Substitutions in a minibinder against flavorubredoxin

The target was the flavodoxin-like domain of the anaerobic nitric oxide reductase flavorubredoxin from Shigella dysenteriae serotype 1.

Target sequence: ITIFYDTMSNNTRMMADAIAQGIAETDPRVAVKIFNIARSDKNEILTNVFRSKGVLVGTSTMNNVMMPKIAGLVEEMTGLRFRNKRASAFGSHGWSGGAVDRLSTRLQDAGFEMSLSLKAKWRPDQDALELCREHGREIA

Starting binder sequence: GRRRRVMRIARLVRRKRRENPDKPALDILEMVKAELGSEEDKDNAYFIFVVFHRKPGLTPEEVVEKVLRR

The predicted pose of the binder on its target:
């Protein structure tokens, strides 16, 4: 399982960590790799996506749209024509969760089978983080 | 050694991409993996494919340098 995200604050990172915790709680043998796209080699991210059956992609909302580095990498994945992979979009937002919905649509266009998206309004509270852990348990 | 093994993989990936321009990436990679024996070589094949996908104009030599810097 590969998780990659971009974030303007710590909020989307908190969600990614909670999802990974839920995966580890359910099956610690599942290999999980987490990438902050701003600090990672995109060649490594895509290589890990290639080898993964499950992919989670996170974005903060920037002006009602997703973060540009996330949009660019998803477009690159569209050219690879993936099959038989599941994906889920997640992220935090201020006004609306439109970025996560747009990301989910873009991932579906890239060839992924989409699981439920996970959104948190503003800073995720403990209830939101528990939903992220539950989401990880369900994906595991 | 390692440079020569990686160069061989890079040339193989490039050849399979050129011979199969209309096939999905995973199908091409299965053809490449069939000629490789180790898991390290197979992982490098995925990475090399990604590099060629992202920058199709690179030479095998340039791609090998990216692998060696992983």
């Amino acid at each position: 399982i590969t998780i990659f995200y971009d974030t303007m604050s710590n909020n989307t990172r908190m969600m990614a960590d909670a999802i990974a915790q839920g995966i580890a709680e359910t099956d610690p043998r599942v290999a999980v790799k987490i990438f902050n796209i701003a600090r990672s080699d995109k060649n490594e991210i895509l290589t890990n996506v290639f080898r993964s059956k499950g992919v989670l992609v996170g974005t903060s909302t920037m002006n009602n749209v997703m973060m540009p580095k996330i949009a660019g990498l998803v477009e690159e994945m569209t050219g690879l024509r993936f099959r038989n992979k599941r994906a889920s979009a997640f992220g935090s937002h201020g006004w609306s969760g439109g970025a996560v919905d747009r990301l989910s649509t873009r991932l579906q266009d890239a060839g992924f089978e989409m699981s439920l998206s996970l959104k948190a309004k503003w800073r995720p509270d403990q209830d939101a983080l528990e939903l992220c852990r539950e989401h990880g348990r369900e994906i595991a | 050694g390692r440079r020569r093994r990686v160069m061989r993989i890079a040339r193989l990936v490039r050849r399979k991409r050129r011979e199969n321009p209309d096939k999905p990436a995973l199908d091409i990679l299965e053809m490449v993996k069939a000629e490789l024996g180790s898991e390290e070589d197979k992982d490098n094949a995925y990475f090399i494919f990604v590099v060629f996908h992202r920058k199709p104009g690179l030479t095998p030599e340039e791609v090998v340098e990216k692998v060696l810097r992983r």

All structures and effects on binding described here were computed rather than measured.

Relative to the starting design, Phe47Leu + Phe49Ile was predicted to bind worse. In the binder's third helix, Phe47 had rested against target Asn43, Glu44 and Thr47, and Phe49 against target Phe50 and Leu80. With both rings replaced by smaller side chains, the binder could not be placed reliably. Lost packing was a plausible cause, and the starting design was retained.

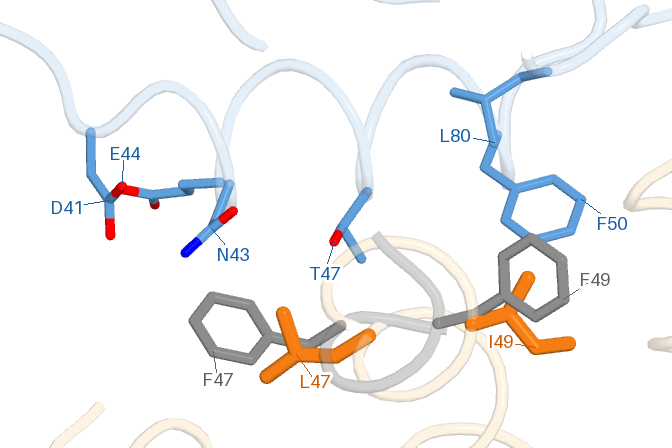
Binder Phe47Leu + Phe49Ile near target Asn43, Thr47, Phe50 and Leu80, with old side chains gray, new ones orange and target residues blue. Throughout, dashed lines are the polar contacts of just the one model drawn; the text counts only contacts that most of the models share.

The Pro24Gly + Leu26Gln + Tyr46Leu variant was on par with the starting design in predicted affinity, and was not kept. Gln26 added a hydrogen bond to the backbone of target Arg83, and binder Leu46 reached target Thr47. However, Gly24 lacked proline's slight contact with target Arg81 and Arg83, and binder Phe49 left target Leu80, so gains and losses may have cancelled.

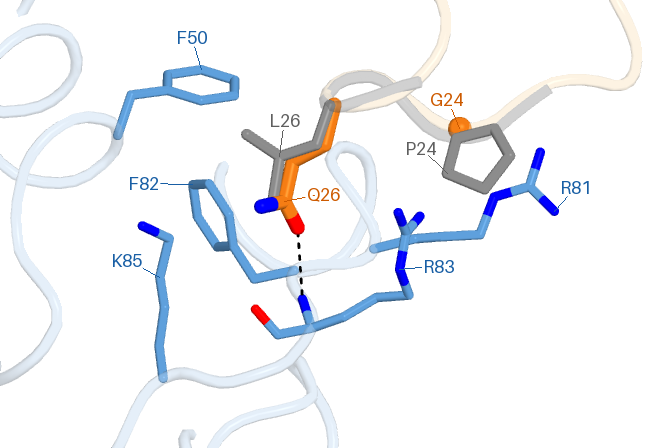
Binder Pro24Gly + Leu26Gln near target Phe50, Arg81, Phe82 and Arg83.

Once Ala25Ile + Tyr46Glu was introduced, the modelled interaction weakened. Ala25, in the binder's second helix, had fitted against target Phe50 and Leu80, whereas isoleucine only grazed target Gly79. Glu46 lost most of tyrosine's packing against target Phe50 and Arg51. Either crowding at position 25 or a charge beside an aromatic ring could have been responsible.

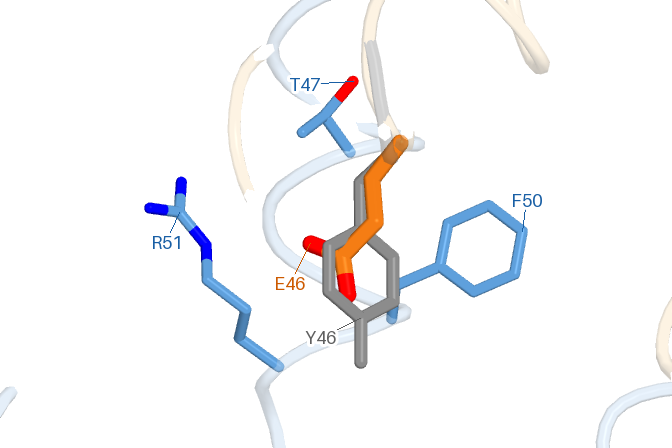
Binder Tyr46Glu near target Thr47, Phe50 and Arg51.

Adding Leu26Gln + Tyr46Leu was expected to make binding tighter, and this became the best design so far. Glutamine kept leucine's contact with target Phe50, extended to target Phe82 and Arg83, and hydrogen-bonded to the latter's backbone, which a leucine side chain cannot do. Binder Leu46 added target Thr47 to tyrosine's partners. The earlier variant with this pair differed only by Pro24Gly, so glycine had apparently offset the benefit there.

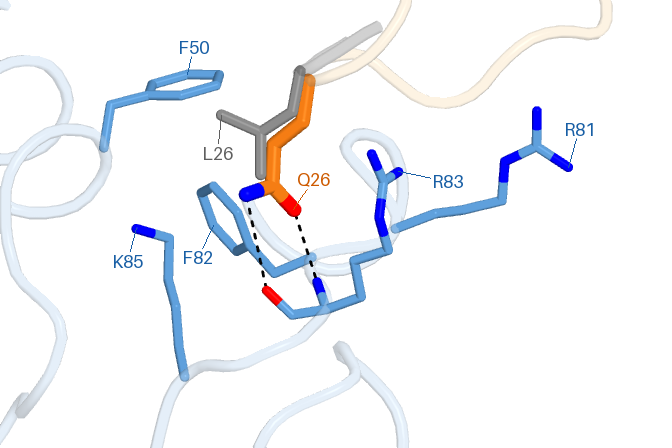
Binder Leu26Gln near target Phe50, Phe82 and Arg83.

Were the binder to take on Asp43Glu + Leu46Thr, the predicted result would be weaker binding. Glu43 preserved aspartate's salt bridge to target Arg51, but Thr46 no longer reached that arginine, touching only target Thr47 and Phe50. The shorter, more polar threonine seemed the likelier cause, although it was not tested alone.

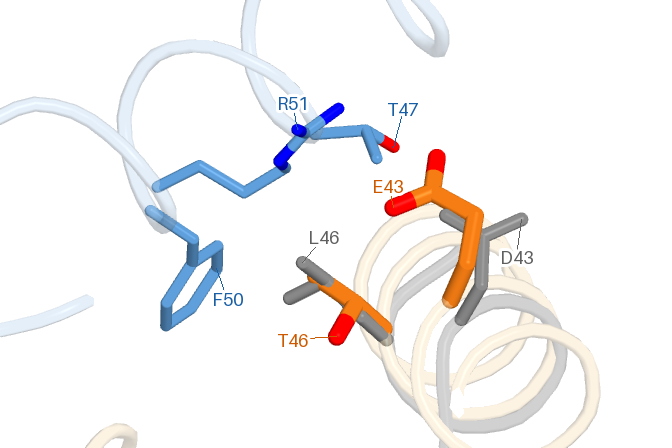
Binder Asp43Glu + Leu46Thr near target Thr47, Phe50 and Arg51.

Relative to the best design so far, Val50Ile + Arg54Gln was predicted to bind far worse. Val50 had sat against target Asn43, Leu46 and Phe50, while Arg54 had formed a hydrogen bond to target Asn43 and a salt bridge to target Glu76. Added bulk or lost charge might have mattered, but the variant gave no dependable structure of the complex from which to judge.

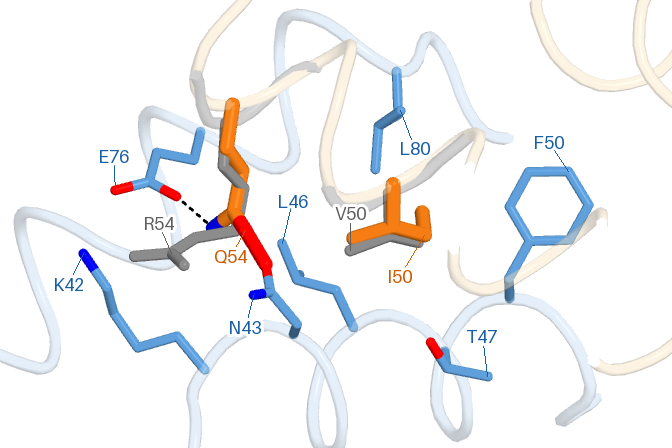
Binder Val50Ile + Arg54Gln near target Asn43, Leu46, Phe50 and Glu76.

The Asp27Tyr + Leu46Trp variant was computed to be much looser than the best design so far. Tyr27 gave up aspartate's salt bridge to target Arg83. Trp46 touched target Arg51 but lost target Thr47 and Phe50, and the binder loop at positions 22 to 24 lost contacts with target Arg81. The large indole may have fitted poorly, compounding the loss of charge.

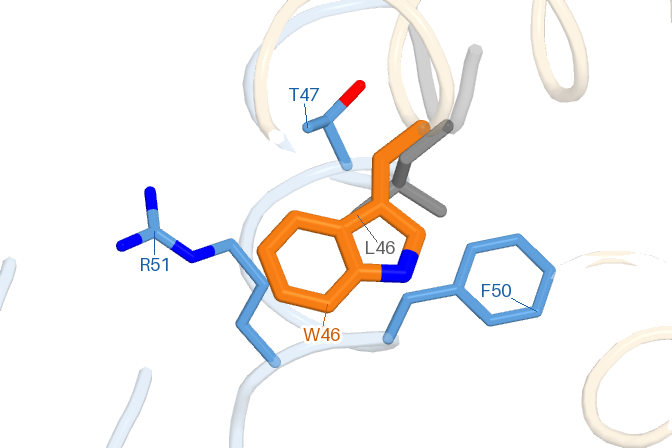
Binder Leu46Trp near target Thr47, Phe50 and Arg51.

With Asp22Glu + Leu46Ile + Arg70His in place, the predicted interaction weakened. Glu22 kept the hydrogen bond to target Arg81, as suited a bond made by the binder's backbone. Ile46, branched near the backbone like threonine, likewise lost target Arg51. At the binder's C terminus, histidine replaced a salt bridge to target Glu44 with a glancing contact. Either loss could have contributed.

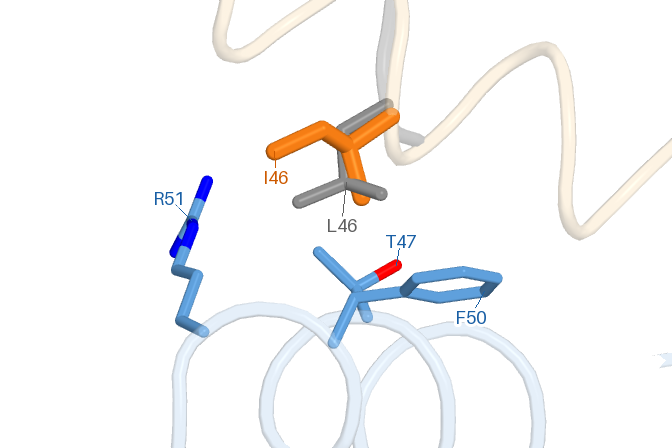
Binder Leu46Ile near target Thr47, Phe50 and Arg51.

Adding Gln26Met + Val51Leu was expected to weaken binding. Leu51 met target Asn43 just as valine had. Met26 lay against target Phe50, Phe82 and Lys85, but lost both the packing and the hydrogen bond with target Arg83. This suggested, without isolating the effect, that an amide suited the edge of that target loop better than a nonpolar chain.

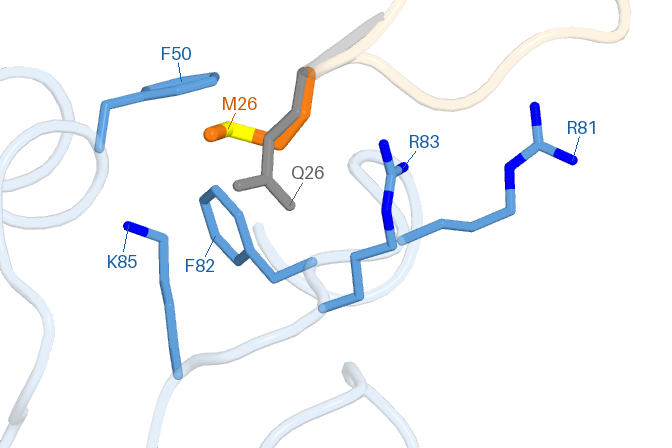
Binder Gln26Met near target Phe50, Phe82, Arg83 and Lys85.

Were the binder to acquire Pro24Gly + Arg54Gly, a large loss of binding would be expected. Gly24 only brushed target Arg81, where proline had packed. Gly54 surrendered arginine's packing and its bonds to target Asn43 and Glu76, and binder Gln26 lost its hydrogen bond to target Arg83. Two new glycines may also have made the binder too flexible.

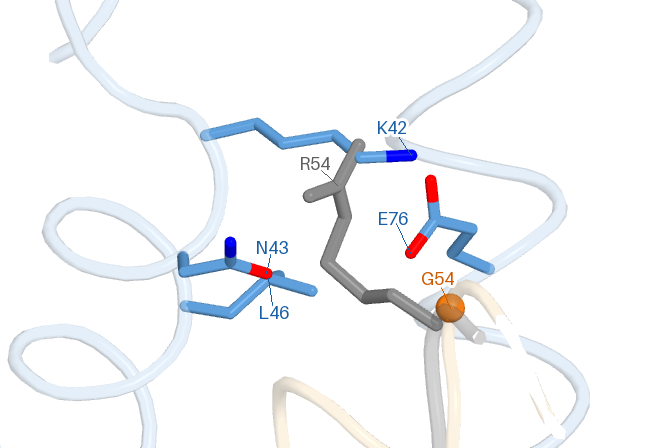
Binder Arg54Gly near target Lys42, Asn43, Leu46 and Glu76.

Compared with the best design so far, Leu46Tyr + Arg54Gly was predicted to bind about equally well, and was not adopted. Arginine's bonds again disappeared, and Tyr46 kept target Phe50 and Arg51 but lost target Thr47. New contacts may have compensated: binder Glu39 paired with target Arg51, binder Phe47 reached target Thr47, and binder Phe49 regained target Leu80. Arg54 was thus dispensable in this combination.

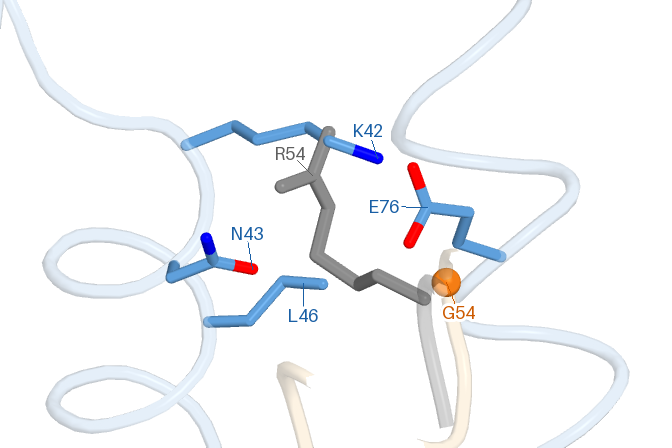
Binder Arg54Gly with target Lys42, Asn43, Leu46 and Glu76 alongside.

The Pro24Gly + Phe49Ile variant was computed to be tighter, and became the best design so far. Gly24 loosened the contact with target Arg81, while Ile49 kept phenylalanine's contact with target Phe50. Binder Phe47 gained target Thr47, but binder Leu46 and Val50 lost some packing, so the contacts did not explain the gain. Both substitutions had appeared in rejected variants, which showed the risk of judging one substitution from a combination.

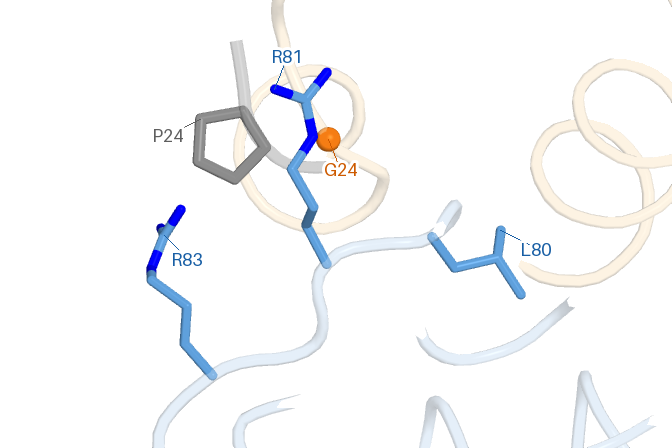
Binder Pro24Gly near target Leu80, Arg81 and Arg83.

Once Ala34Pro + Glu35His + Val67Thr was introduced, the modelled interaction strengthened slightly, and all three were carried forward. None of these positions, in the binder's second and fourth helices, made steady contact with the target before or after. Binder Ala25 newly touched target Phe82, so any benefit was presumably indirect.

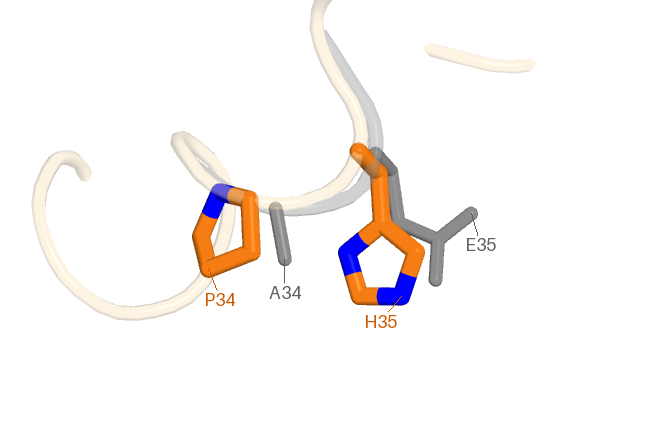
Binder Ala34Pro + Glu35His, with no target residue close enough to be drawn.

Adding Val50Ser + His53Leu was expected to make binding far weaker. Leu53 retained histidine's contact with target Leu80. Ser50, however, scarcely reached target Leu46, against which valine had packed, and the binder's own Leu46 lost target Arg51. A small hydroxyl side chain was probably a poor match for this nonpolar patch, though a cost from Leu53 could not be excluded.

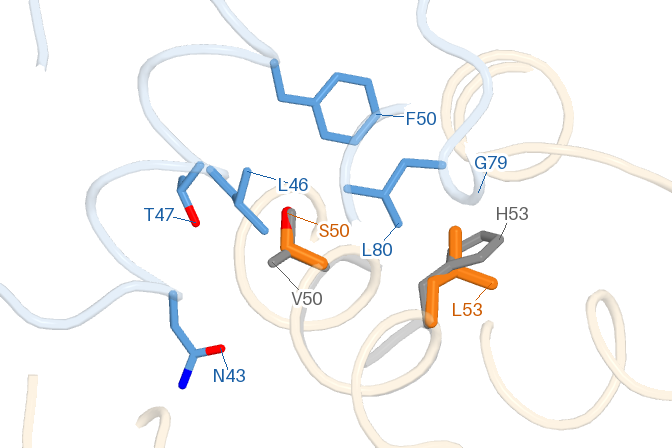
Binder Val50Ser + His53Leu near target Leu46, Phe50 and Leu80.

Were the binder to take on Phe47Tyr + Ile49Tyr, predicted binding would fall sharply. Tyr47 kept phenylalanine's packing and added a hydrogen bond to target Asp41, while Tyr49 touched target Leu80 as well as target Phe50. These added contacts did not account for the result. One possibility was that the new hydroxyl groups cost more to remove from water than they recovered at the interface.

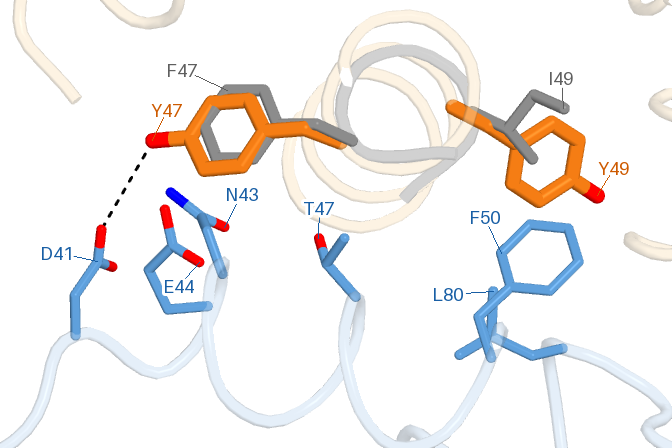
Binder Phe47Tyr + Ile49Tyr near target Asp41, Thr47, Phe50 and Leu80.

Relative to the best design so far, Ala25Trp + Asp27Leu was predicted to bind much worse. Trp25 still touched target Phe50 and Leu80, but lost target Phe82 and alanine's backbone hydrogen bond with target Leu80. Leu27 could not maintain the salt bridge to target Arg83, and binder Asp22 lost its bond to target Arg81. The bulky ring may have held the two backbones apart.

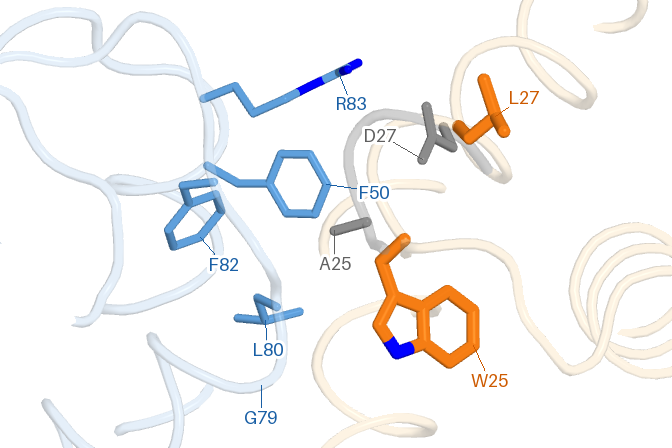
Binder Ala25Trp + Asp27Leu near target Phe50, Leu80, Phe82 and Arg83.

The Gly24Val + Asp27Gln variant was computed to be far looser than the best design so far. Valine packed against target Arg81 more fully than glycine had, yet the backbone hydrogen bonds from binder Asp22 and Ala25 to that target loop vanished. Neutral Gln27 lost the salt bridge to target Arg83. Each replacement of Asp27 had accompanied a large decline, suggesting that its charge mattered, although none was made alone.

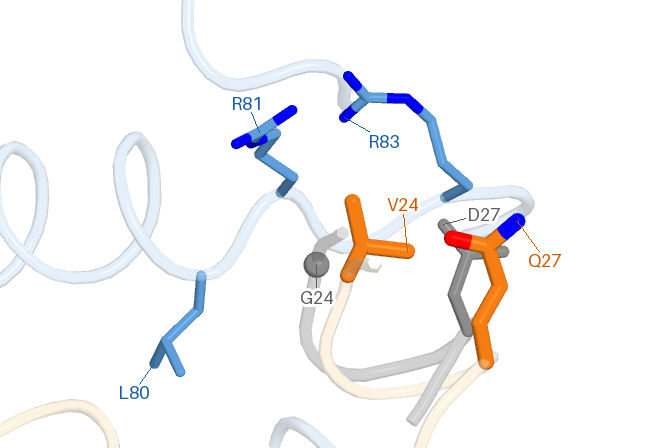
Binder Gly24Val + Asp27Gln near target Leu80, Arg81 and Arg83.

After Gln26Phe + Phe47Lys was introduced, the predicted interaction weakened greatly. Gln26 had leaned on target Arg83, and Phe47 had covered target Asn43, Glu44 and Thr47. No trustworthy binding arrangement emerged for the variant. Lysine might in principle have paired with target Glu44, but the lost flat ring, or the lost amide at position 26, may have counted for more.

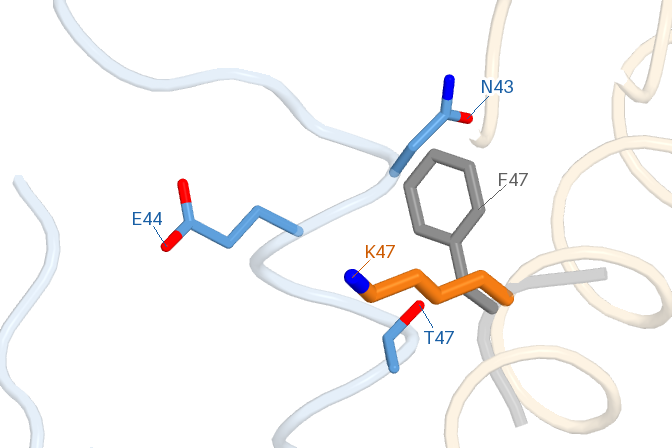
Binder Phe47Lys near target Asn43, Glu44 and Thr47.

Adding Leu46Tyr + Arg54Gly to the best design so far was expected to weaken binding. Tyr46 kept leucine's contacts with target Phe50 and Arg51, but Gly54 lost arginine's hold on target Asn43, Leu46 and Glu76. New hydrogen bonds from binder His53 to the backbone of target Gly79 and Leu80 apparently did not compensate. The same pair had been neutral earlier, so its effect depended on the surrounding sequence.

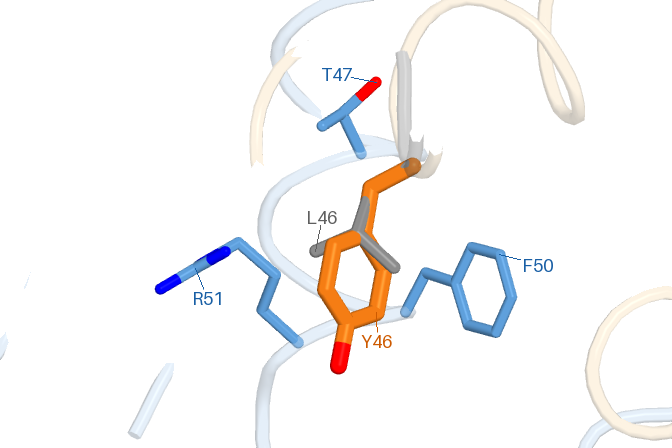
Binder Leu46Tyr near target Thr47, Phe50 and Arg51.

The best design overall carried Pro24Gly + Leu26Gln + Ala34Pro + Glu35His + Tyr46Leu + Phe49Ile + Val67Thr. It was predicted to bind far better than the starting design, and its interface was modelled with moderate confidence.

Final binder sequence: GRRRRVMRIARLVRRKRRENPDKGAQDILEMVKPHLGSEEDKDNALFIIVVFHRKPGLTPEEVVEKTLRR

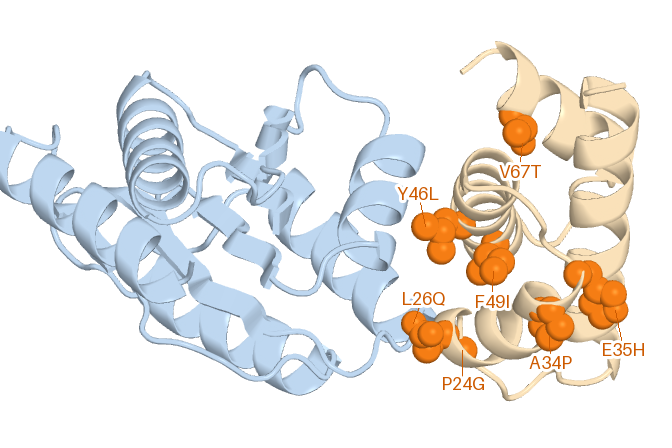
The final complex, with the target pale blue, the binder pale orange and side chains that differ from the start as orange spheres.

Taken together, the predictions favored a binder that covered the nonpolar patch of target Leu46, Phe50 and Leu80 with modestly sized side chains, here binder Ala25, Leu29, Leu46, Ile49 and Val50. Beside them, binder Phe47 lay along the target helix and binder His53 met target Leu80. At the rim, they favored glutamine at binder position 26, a close backbone approach to target Leu80 and Arg81, and complementary charges. Binder Asp27 and Asp43 paired with target Arg83 and Arg51, and binder Arg54 and Arg70 with target Glu76 and Glu44, respectively. The value of binder Gly24 and Arg54 depended on context.

The predictions disfavored variants with bulk at binder position 25, no negative charge at 27, serine at 50, or a replacement for Phe47. The same held for glutamate, threonine, isoleucine or tryptophan at binder position 46. Because these substitutions came in groups, each preference remained an inference, best supported where different variants agreed.